Minibinder replacements against an alphaproteobacterial dehydratase

Target dehydratase: MCMKYFEDIEVGEVWDLGQRAVEAAEIIEFATQYDPQPFHTDAAAAEASFFDGLIASGWHTCAIVMELLANYIKTEGLASLGAPGMDSCRWLVPVRPGDVLHGRTTILEARPSASKPMGLITVRTEVFNQDKAKVVQLEGVAMYGCRPIEAGETA

Starting minibinder, 66 residues: SPVEEAKLELRYIVKDAQFSFNNHAEIEPEEQFEAFMSKAAKFLANPDVREDAKAALARIEELYNQ

Co-folded model of the target and the binder:
Amino acid sequence: MCMKYFEDIEVGEVWDLGQRAVEAAEIIEFATQYDPQPFHTDAAAAEASFFDGLIASGWHTCAIVMELLANYIKTEGLASLGAPGMDSCRWLVPVRPGDVLHGRTTILEARPSASKPMGLITVRTEVFNQDKAKVVQLEGVAMYGCRPIEAGETA
Amino acid sequence: SPVEEAKLELRYIVKDAQFSFNNHAEIEPEEQFEAFMSKAAKFLANPDVREDAKAALARIEELYNQ
Repeated sequence: MCMKYFEDIEVGEVWDLGQRAVEAAEIIEFATQYDPQPFHTDAAAAEASFFDGLIASGWHTCAIVMELLANYIKTEGLASLGAPGMDSCRWLVPVRPGDVLHGRTTILEARPSASKPMGLITVRTEVFNQDKAKVVQLEGVAMYGCRPIEAGETA
Repeated sequence: SPVEEAKLELRYIVKDAQFSFNNHAEIEPEEQFEAFMSKAAKFLANPDVREDAKAALARIEELYNQ
């Protein structure tokens, strides 16, 4: 597989991250460990809540976004170096059992590092459900390695 | 039952719209509104829940305009 480097990423690109179904069992499992509020872990409590039924933790939705993005990075051979953080996260629509989430990433900005063989890209990642409603929007910076210089060449 | 499941789905649509409008209307609010309205409107085709769908549509519009 050929690697994709910072130089191969263009501003305005849209990455289709694919889709992924969400089921009640994983919602409960994640929230039991990481966000054990009653409306994420207990169906009866969730039915009695404002939400009228079980919903996923917002943090579980973010984990699913990373699953979709990590799989895309792997499939495309992107030279990922991780990210220094997240600039914003907005949860817009609850995620319910049986929802099918579709992700996309848009490249908003790209600049090379002044001192390291890497570039920084500003990205917006959006996730939509089966009804085309946006459930989460993330913005942040990700880092990708530059193409290696061949042995014997001068930089 | 199918009717009870459809009624539950309509309640979810209204609650999800309320959550969305209350928390961050600034991110594409017209598109979000239209998505919730479109989703609820699909239930108008089912005569067993048509009145429930009309009520949901009216409620979503009321919530959006608050």

The target site includes a loop from F50 to G53, a strand and loop from R90 to R96, and a loop from D131 to K134 flanked by strand residues E126 and Q137. Binder helix 1 lies against the first two segments, while the following loop and helix 2 meet the last two.

All structures and binding outcomes here are computed predictions, not experimental findings. Each mutant is made from the working design, the best so far, and compared with it. Residues cited with numbers below 50 are the binder's, and the rest are the target's.

Mutant 1. Y12E replaces a helix 1 tyrosine that rests against target D52, G53 and R96. After Y12E, the binder is predicted to lose affinity. No reliable bound arrangement emerges, possibly because glutamate gives up the ring's packing and brings negative charge near D52.

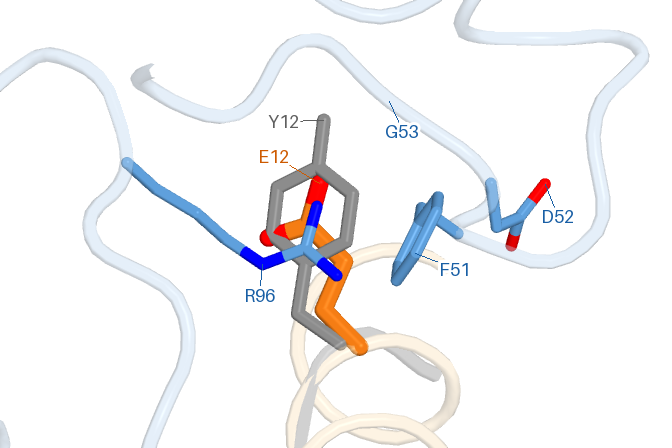
Y12E near target F51, D52, G53 and R96, with the old side chain gray, the new one orange and target residues blue. Here and below, any dashes link polar atoms that lie close in one sampled model; some don't hold up in repeat predictions, and the text doesn't count them.

Mutant 2. F19Y adds a hydroxyl to a helix 1 ring that touches target F51, L92 and P94. The replacement leaves modelled binding about unchanged and is not kept. Tyrosine meets the same residues, suggesting that the hydroxyl adds little.

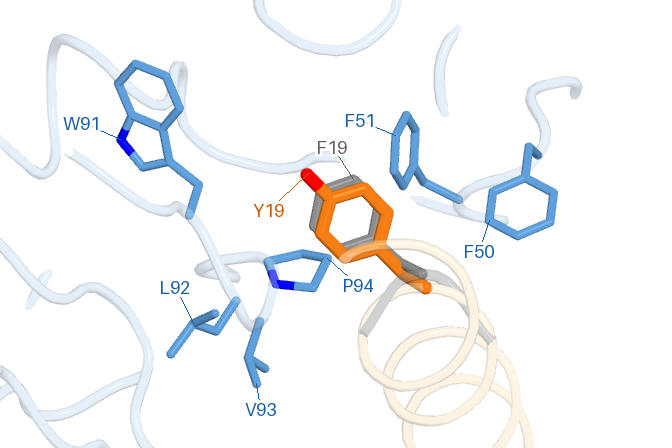
F19Y with target F50, F51 and W91 through P94.

Mutant 3. Y12R puts arginine in place of the tyrosine lying against target D52, G53 and R96. Predicted binding improves, and this becomes the working design. R12 stays against D52 and R96 and hydrogen bonds to the D52 backbone. Binder K15 gains a salt bridge to D52 but stops packing against F50, and binder F19 leaves F51. Better pairing with the acidic loop probably outweighs these losses and the like charge of R96.

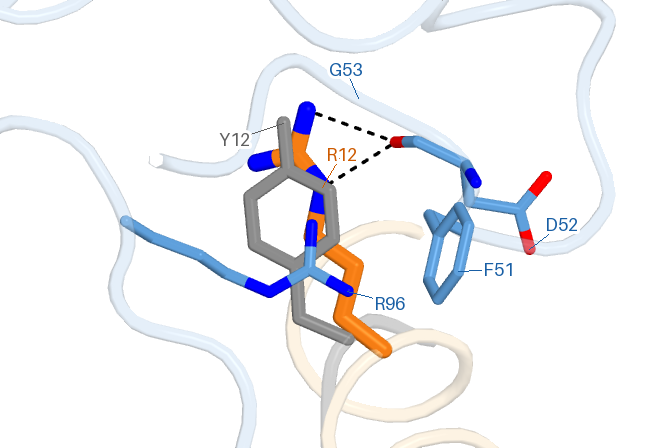
Y12R with target F51, D52, G53 and R96.

Mutant 4. R11K changes a helix 1 arginine that lies against target D52 and forms a salt bridge with it. With R11K, the binder is expected to bind less avidly. Its placement becomes uncertain. Lysine keeps the charge, so arginine's reach or forked hydrogen-bonding group may be what matters.

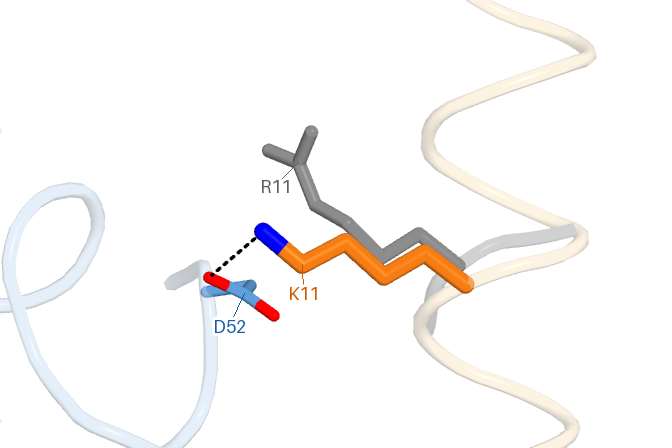
R11K beside target D52.

Mutant 5. R11A cuts the same arginine, the partner of target D52, back to a methyl group. Versus the working design, this mutant is the weaker predicted binder. The complex cannot be modelled with confidence, but alanine cannot form the salt bridge, which is the likely cost.

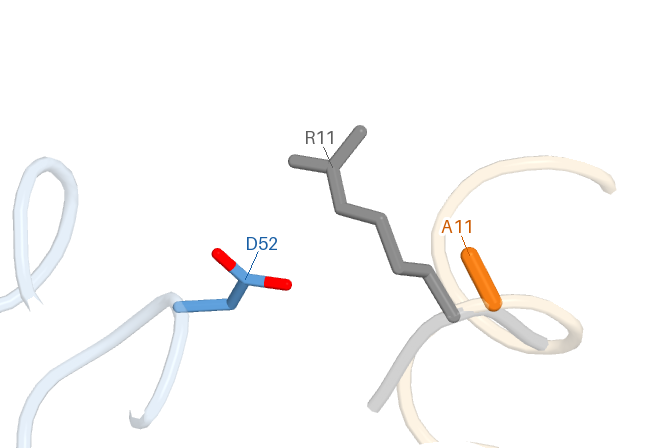
R11A beside target D52.

Mutant 6. I27F replaces a loop isoleucine that sits on target R90 and L92. After I27F, computed affinity is about the same, and I27 stays. Phenylalanine keeps those contacts and reaches target Q137, while binder K15 shifts its packing from D52 to F50. The added surface apparently brings no net benefit.

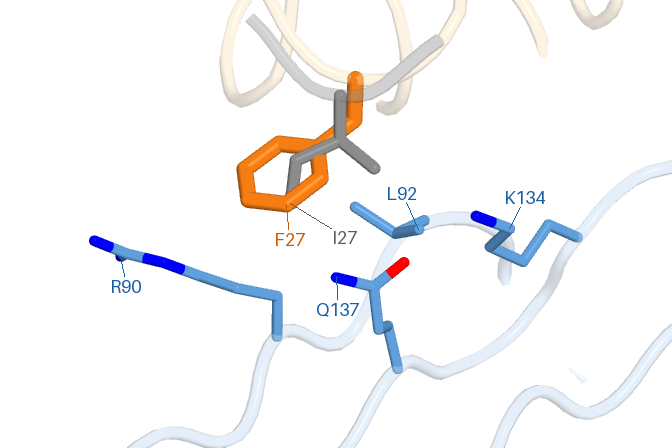
I27F with target R90, L92, K134 and Q137.

Mutant 7. E26D shortens a loop glutamate that has no consistent contact with the target. The mutant is predicted to roughly match the working design in affinity and is not carried forward. D26 forms a salt bridge with target R90, whose benefit may be offset by the cost of drawing both charges away from water.

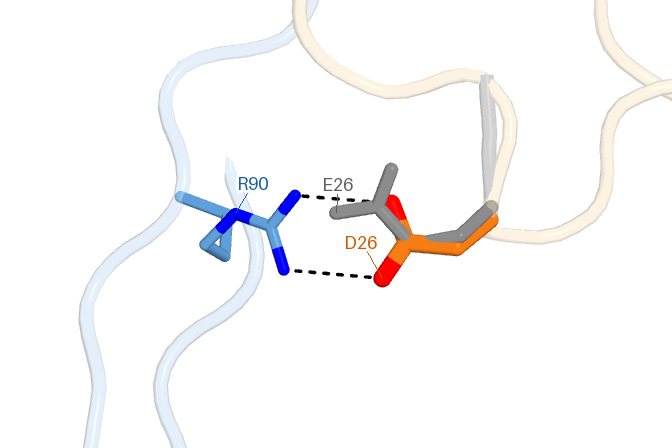
E26D beside target R90.

Mutant 8. R11F exchanges the arginine paired with target D52 for an aromatic residue. The replacement weakens modelled binding. No dependable binding position is found, and a nonpolar ring is presumably a poor substitute for a charge pair.

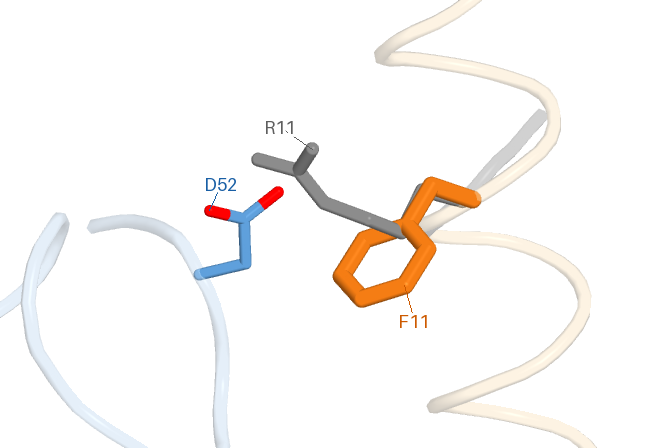
R11F beside target D52.

Mutant 9. Q32D changes a helix 2 glutamine that leans on target K134 and hydrogen bonds to its backbone. Predicted binding deteriorates sharply. The bound geometry is uncertain. Aspartate is shorter and lacks the amide's hydrogen bond donor, so it probably cannot keep the backbone bond, however suitable an acid looks beside a lysine.

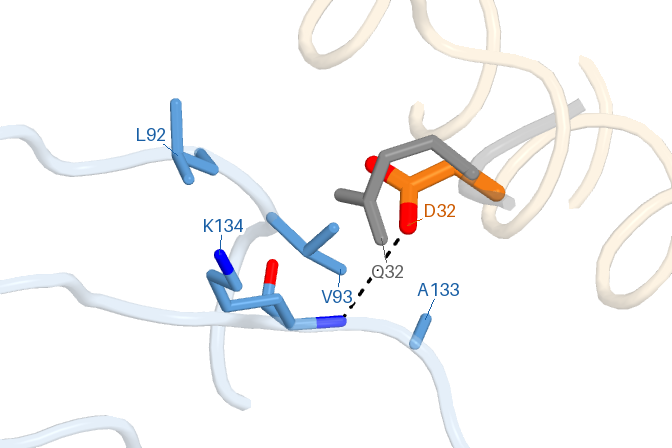
Q32D with target L92, V93, A133 and K134.

Mutant 10. E28D shortens a loop glutamate that forms a salt bridge with target K134 and lies near the like-charged E126. With E28D, the binder is expected to bind far more avidly, and the replacement joins the working design. D28 has the same partners. Binder D16 gains contact with V93 and loses its salt bridge to R96, while binder S20 loses its hydrogen bond to the L92 backbone. These contacts do not explain so large a gain, though a shorter acid may hold K134 with less loss of flexibility.

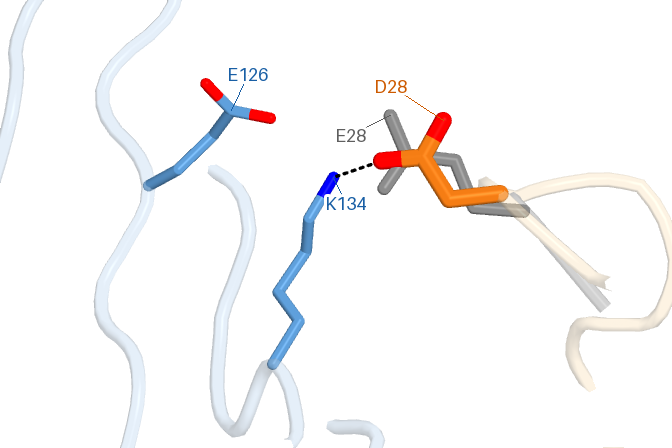
E28D with target E126 and K134.

Mutant 11. D16I replaces a helix 1 aspartate that touches target V93 and P94. Versus the working design, this mutant is predicted to be much the weaker binder. Isoleucine touches the same residues, and binder H24 gains packing with W91, but binder F19, I27 and Q32 lose contact with L92, K134 and A133, respectively. The branched side chain may shift how the binder sits, and it removes an acid near target R96.

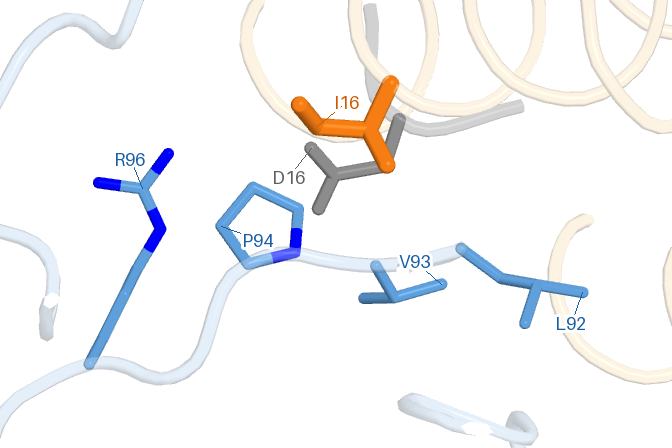
D16I with target L92, V93, P94 and R96.

Mutant 12. S20F enlarges a helix 1 serine that only grazes target L92. After S20F, computed affinity is higher, and F20 enters the working design. The ring packs against L92, and binder H24 gains a hydrogen bond to R90, although binder I27 leaves K134. Covering the nonpolar leucine is the likely benefit.

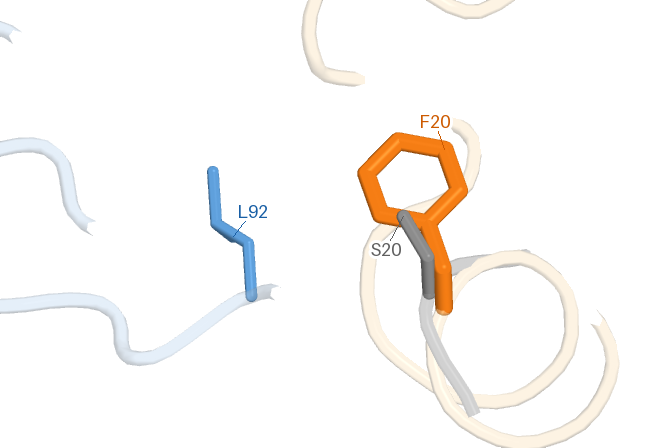
S20F beside target L92.

Mutant 13. H24W replaces a loop histidine that lies against target R90 and L92 and hydrogen bonds to R90 and the W91 backbone. The mutant shows a predicted loss in affinity. Tryptophan keeps the packing and the backbone bond but lacks the bond to R90, and binder E26 loses the salt bridge it now makes with that arginine. The larger ring seems to disturb polar pairing around R90.

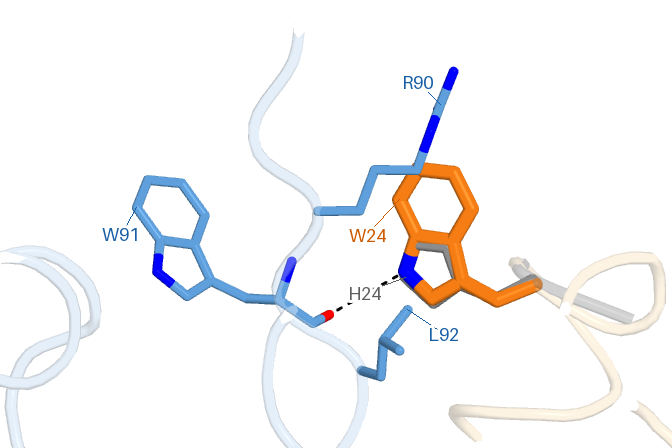
H24W with target R90, W91 and L92.

Mutant 14. I27Q puts a polar amide in place of the isoleucine resting on target R90 and L92. The replacement weakens computed binding. Q27 touches only L92, binder H24 loses its hold on R90, and binder L8 leaves D52. Binder D16, Q18 and F19 regain contacts with R96, F50 and P94, respectively, apparently without making up the loss. Isoleucine may help seat the loop against R90.

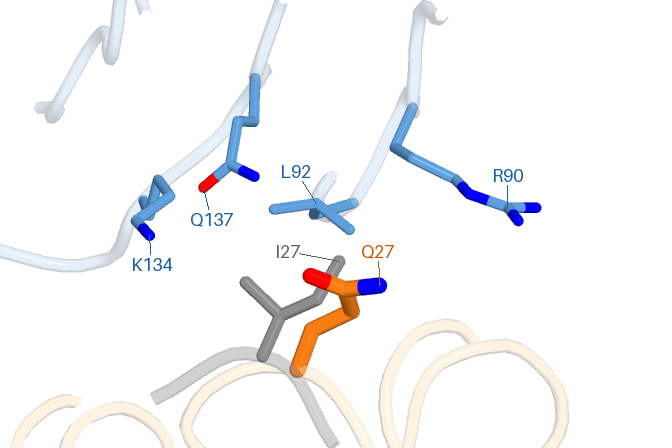
I27Q with target R90, L92, K134 and Q137.

Mutant 15. D16M swaps the aspartate against target V93 and P94 for a flexible nonpolar side chain. Predicted binding deteriorates. Methionine keeps V93 but loses P94, while binder H24 gains packing with W91. Since branched and unbranched hydrophobic residues both fare worse, aspartate's small size or its charge near target R96 probably matters.

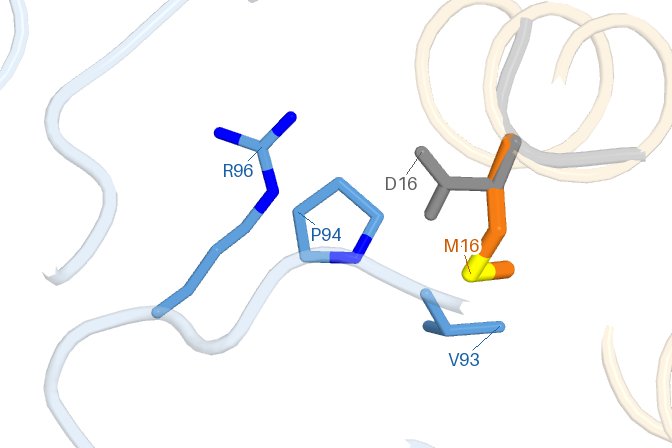
D16M with target V93, P94 and R96.

Mutant 16. E26D is tried in the current working design, where E26 forms a salt bridge with target R90. With E26D, the binder is expected to bind much as before, so E26 stays. Aspartate keeps the bridge, suggesting that either length of acid serves.

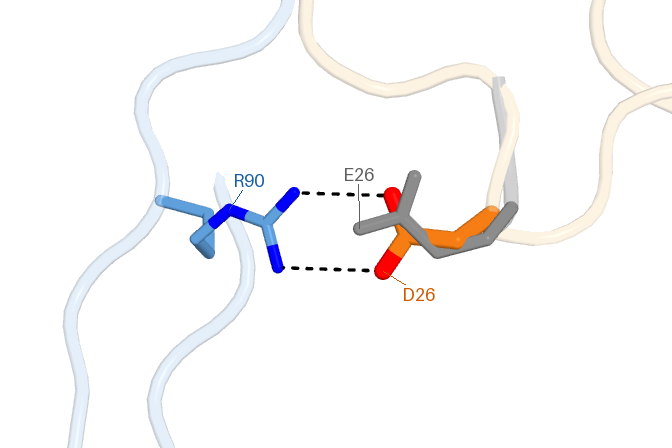
E26D beside target R90.

Mutant 17. F20L replaces the ring covering target L92 with a smaller aliphatic side chain. Versus the working design, this mutant is the weaker binder in the prediction. Leucine still touches L92, but binder H24 loses its hydrogen bond to R90, and binder Q32 and F36 lose contact with A133 and V93, respectively. The ring's bulk or shape may support the fit well beyond its own contact.

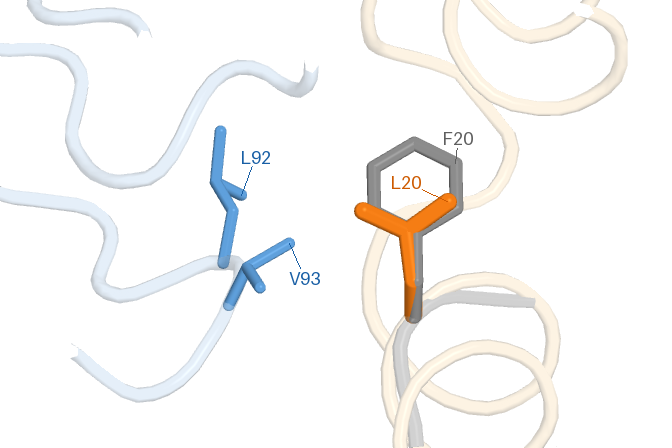
F20L with target L92 and V93.

Mutant 18. D48E lengthens a loop aspartate that makes no lasting contact with the target. After D48E, modelled affinity is about the same, and the replacement is not kept. Glutamate also finds no partner, as fits a position away from the interface.

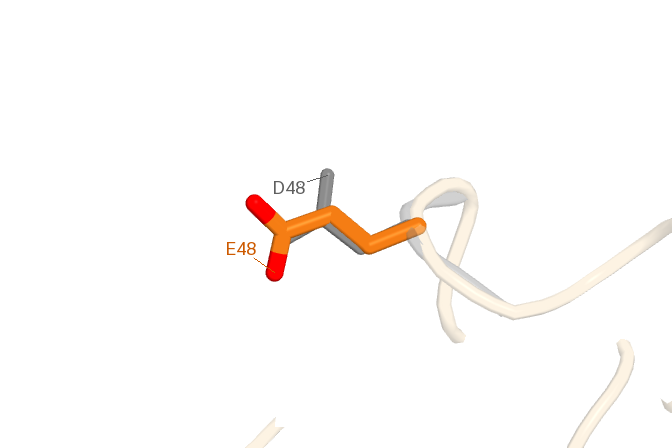
D48E, with no target residue near enough to be drawn.

Mutant 19. I27W puts a bulky indole in place of the isoleucine on target R90 and L92. After I27W, the binder is predicted to lose affinity. Tryptophan keeps those contacts and reaches Q137, but the rest of the interface shifts as it does with I27Q, including the loss of binder H24's contacts with R90. The indole may be too large to leave the loop in place.

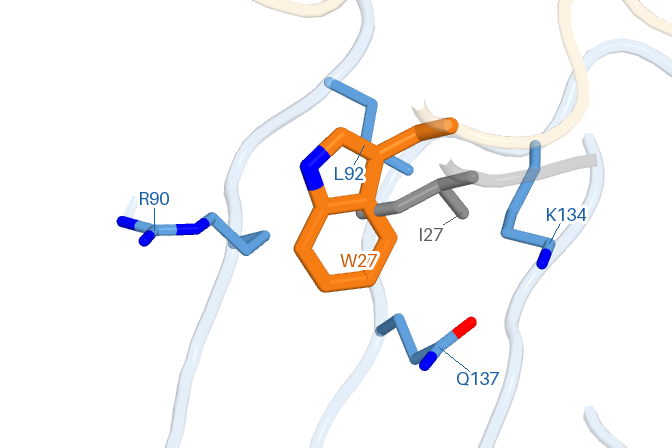
I27W with target R90, L92, K134 and Q137.

The best design overall carries Y12R, S20F and E28D. It is predicted to bind far better than the starting design, and its interface is modelled with confidence.

Final sequence: SPVEEAKLELRRIVKDAQFFFNNHAEIDPEEQFEAFMSKAAKFLANPDVREDAKAALARIEELYNQ

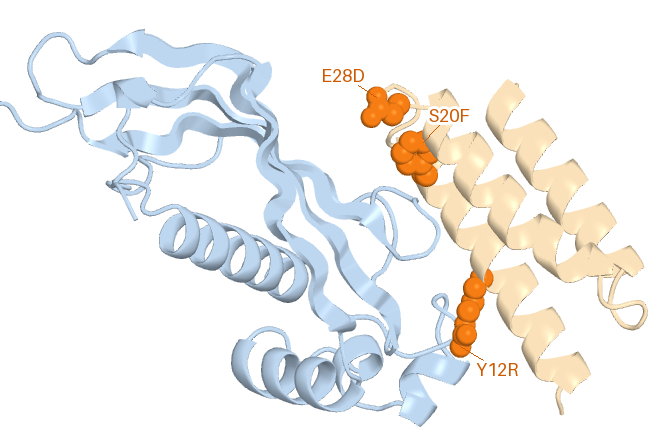
The whole final complex, with the target pale blue, the binder pale orange and the side chains from Y12R, S20F and E28D as orange spheres.

At target D52, the predictions favor positive side chains on binder helix 1, namely R11, R12 and K15. Position 11 prefers arginine to lysine, alanine or phenylalanine. At position 12, arginine does better than tyrosine, and glutamate does worse.

Along target R90 to P94, they favor nonpolar cover for L92 that preserves the polar contacts to R90. That means phenylalanine over serine or leucine at binder position 20, phenylalanine or tyrosine at 19, histidine over tryptophan at 24, and either acid at 26. Position 27 accepts isoleucine or, in the earlier design where it is tried, phenylalanine, while glutamine and tryptophan are disfavored. Position 16 prefers aspartate to isoleucine or methionine despite its nonpolar neighbors.

At target K134, the predictions strongly favor aspartate over glutamate at binder position 28 for the salt bridge, and glutamine over aspartate at 32, where it bonds to the backbone. Across the site, they argue against adding bulk or hydrophobicity at the expense of neighboring contacts.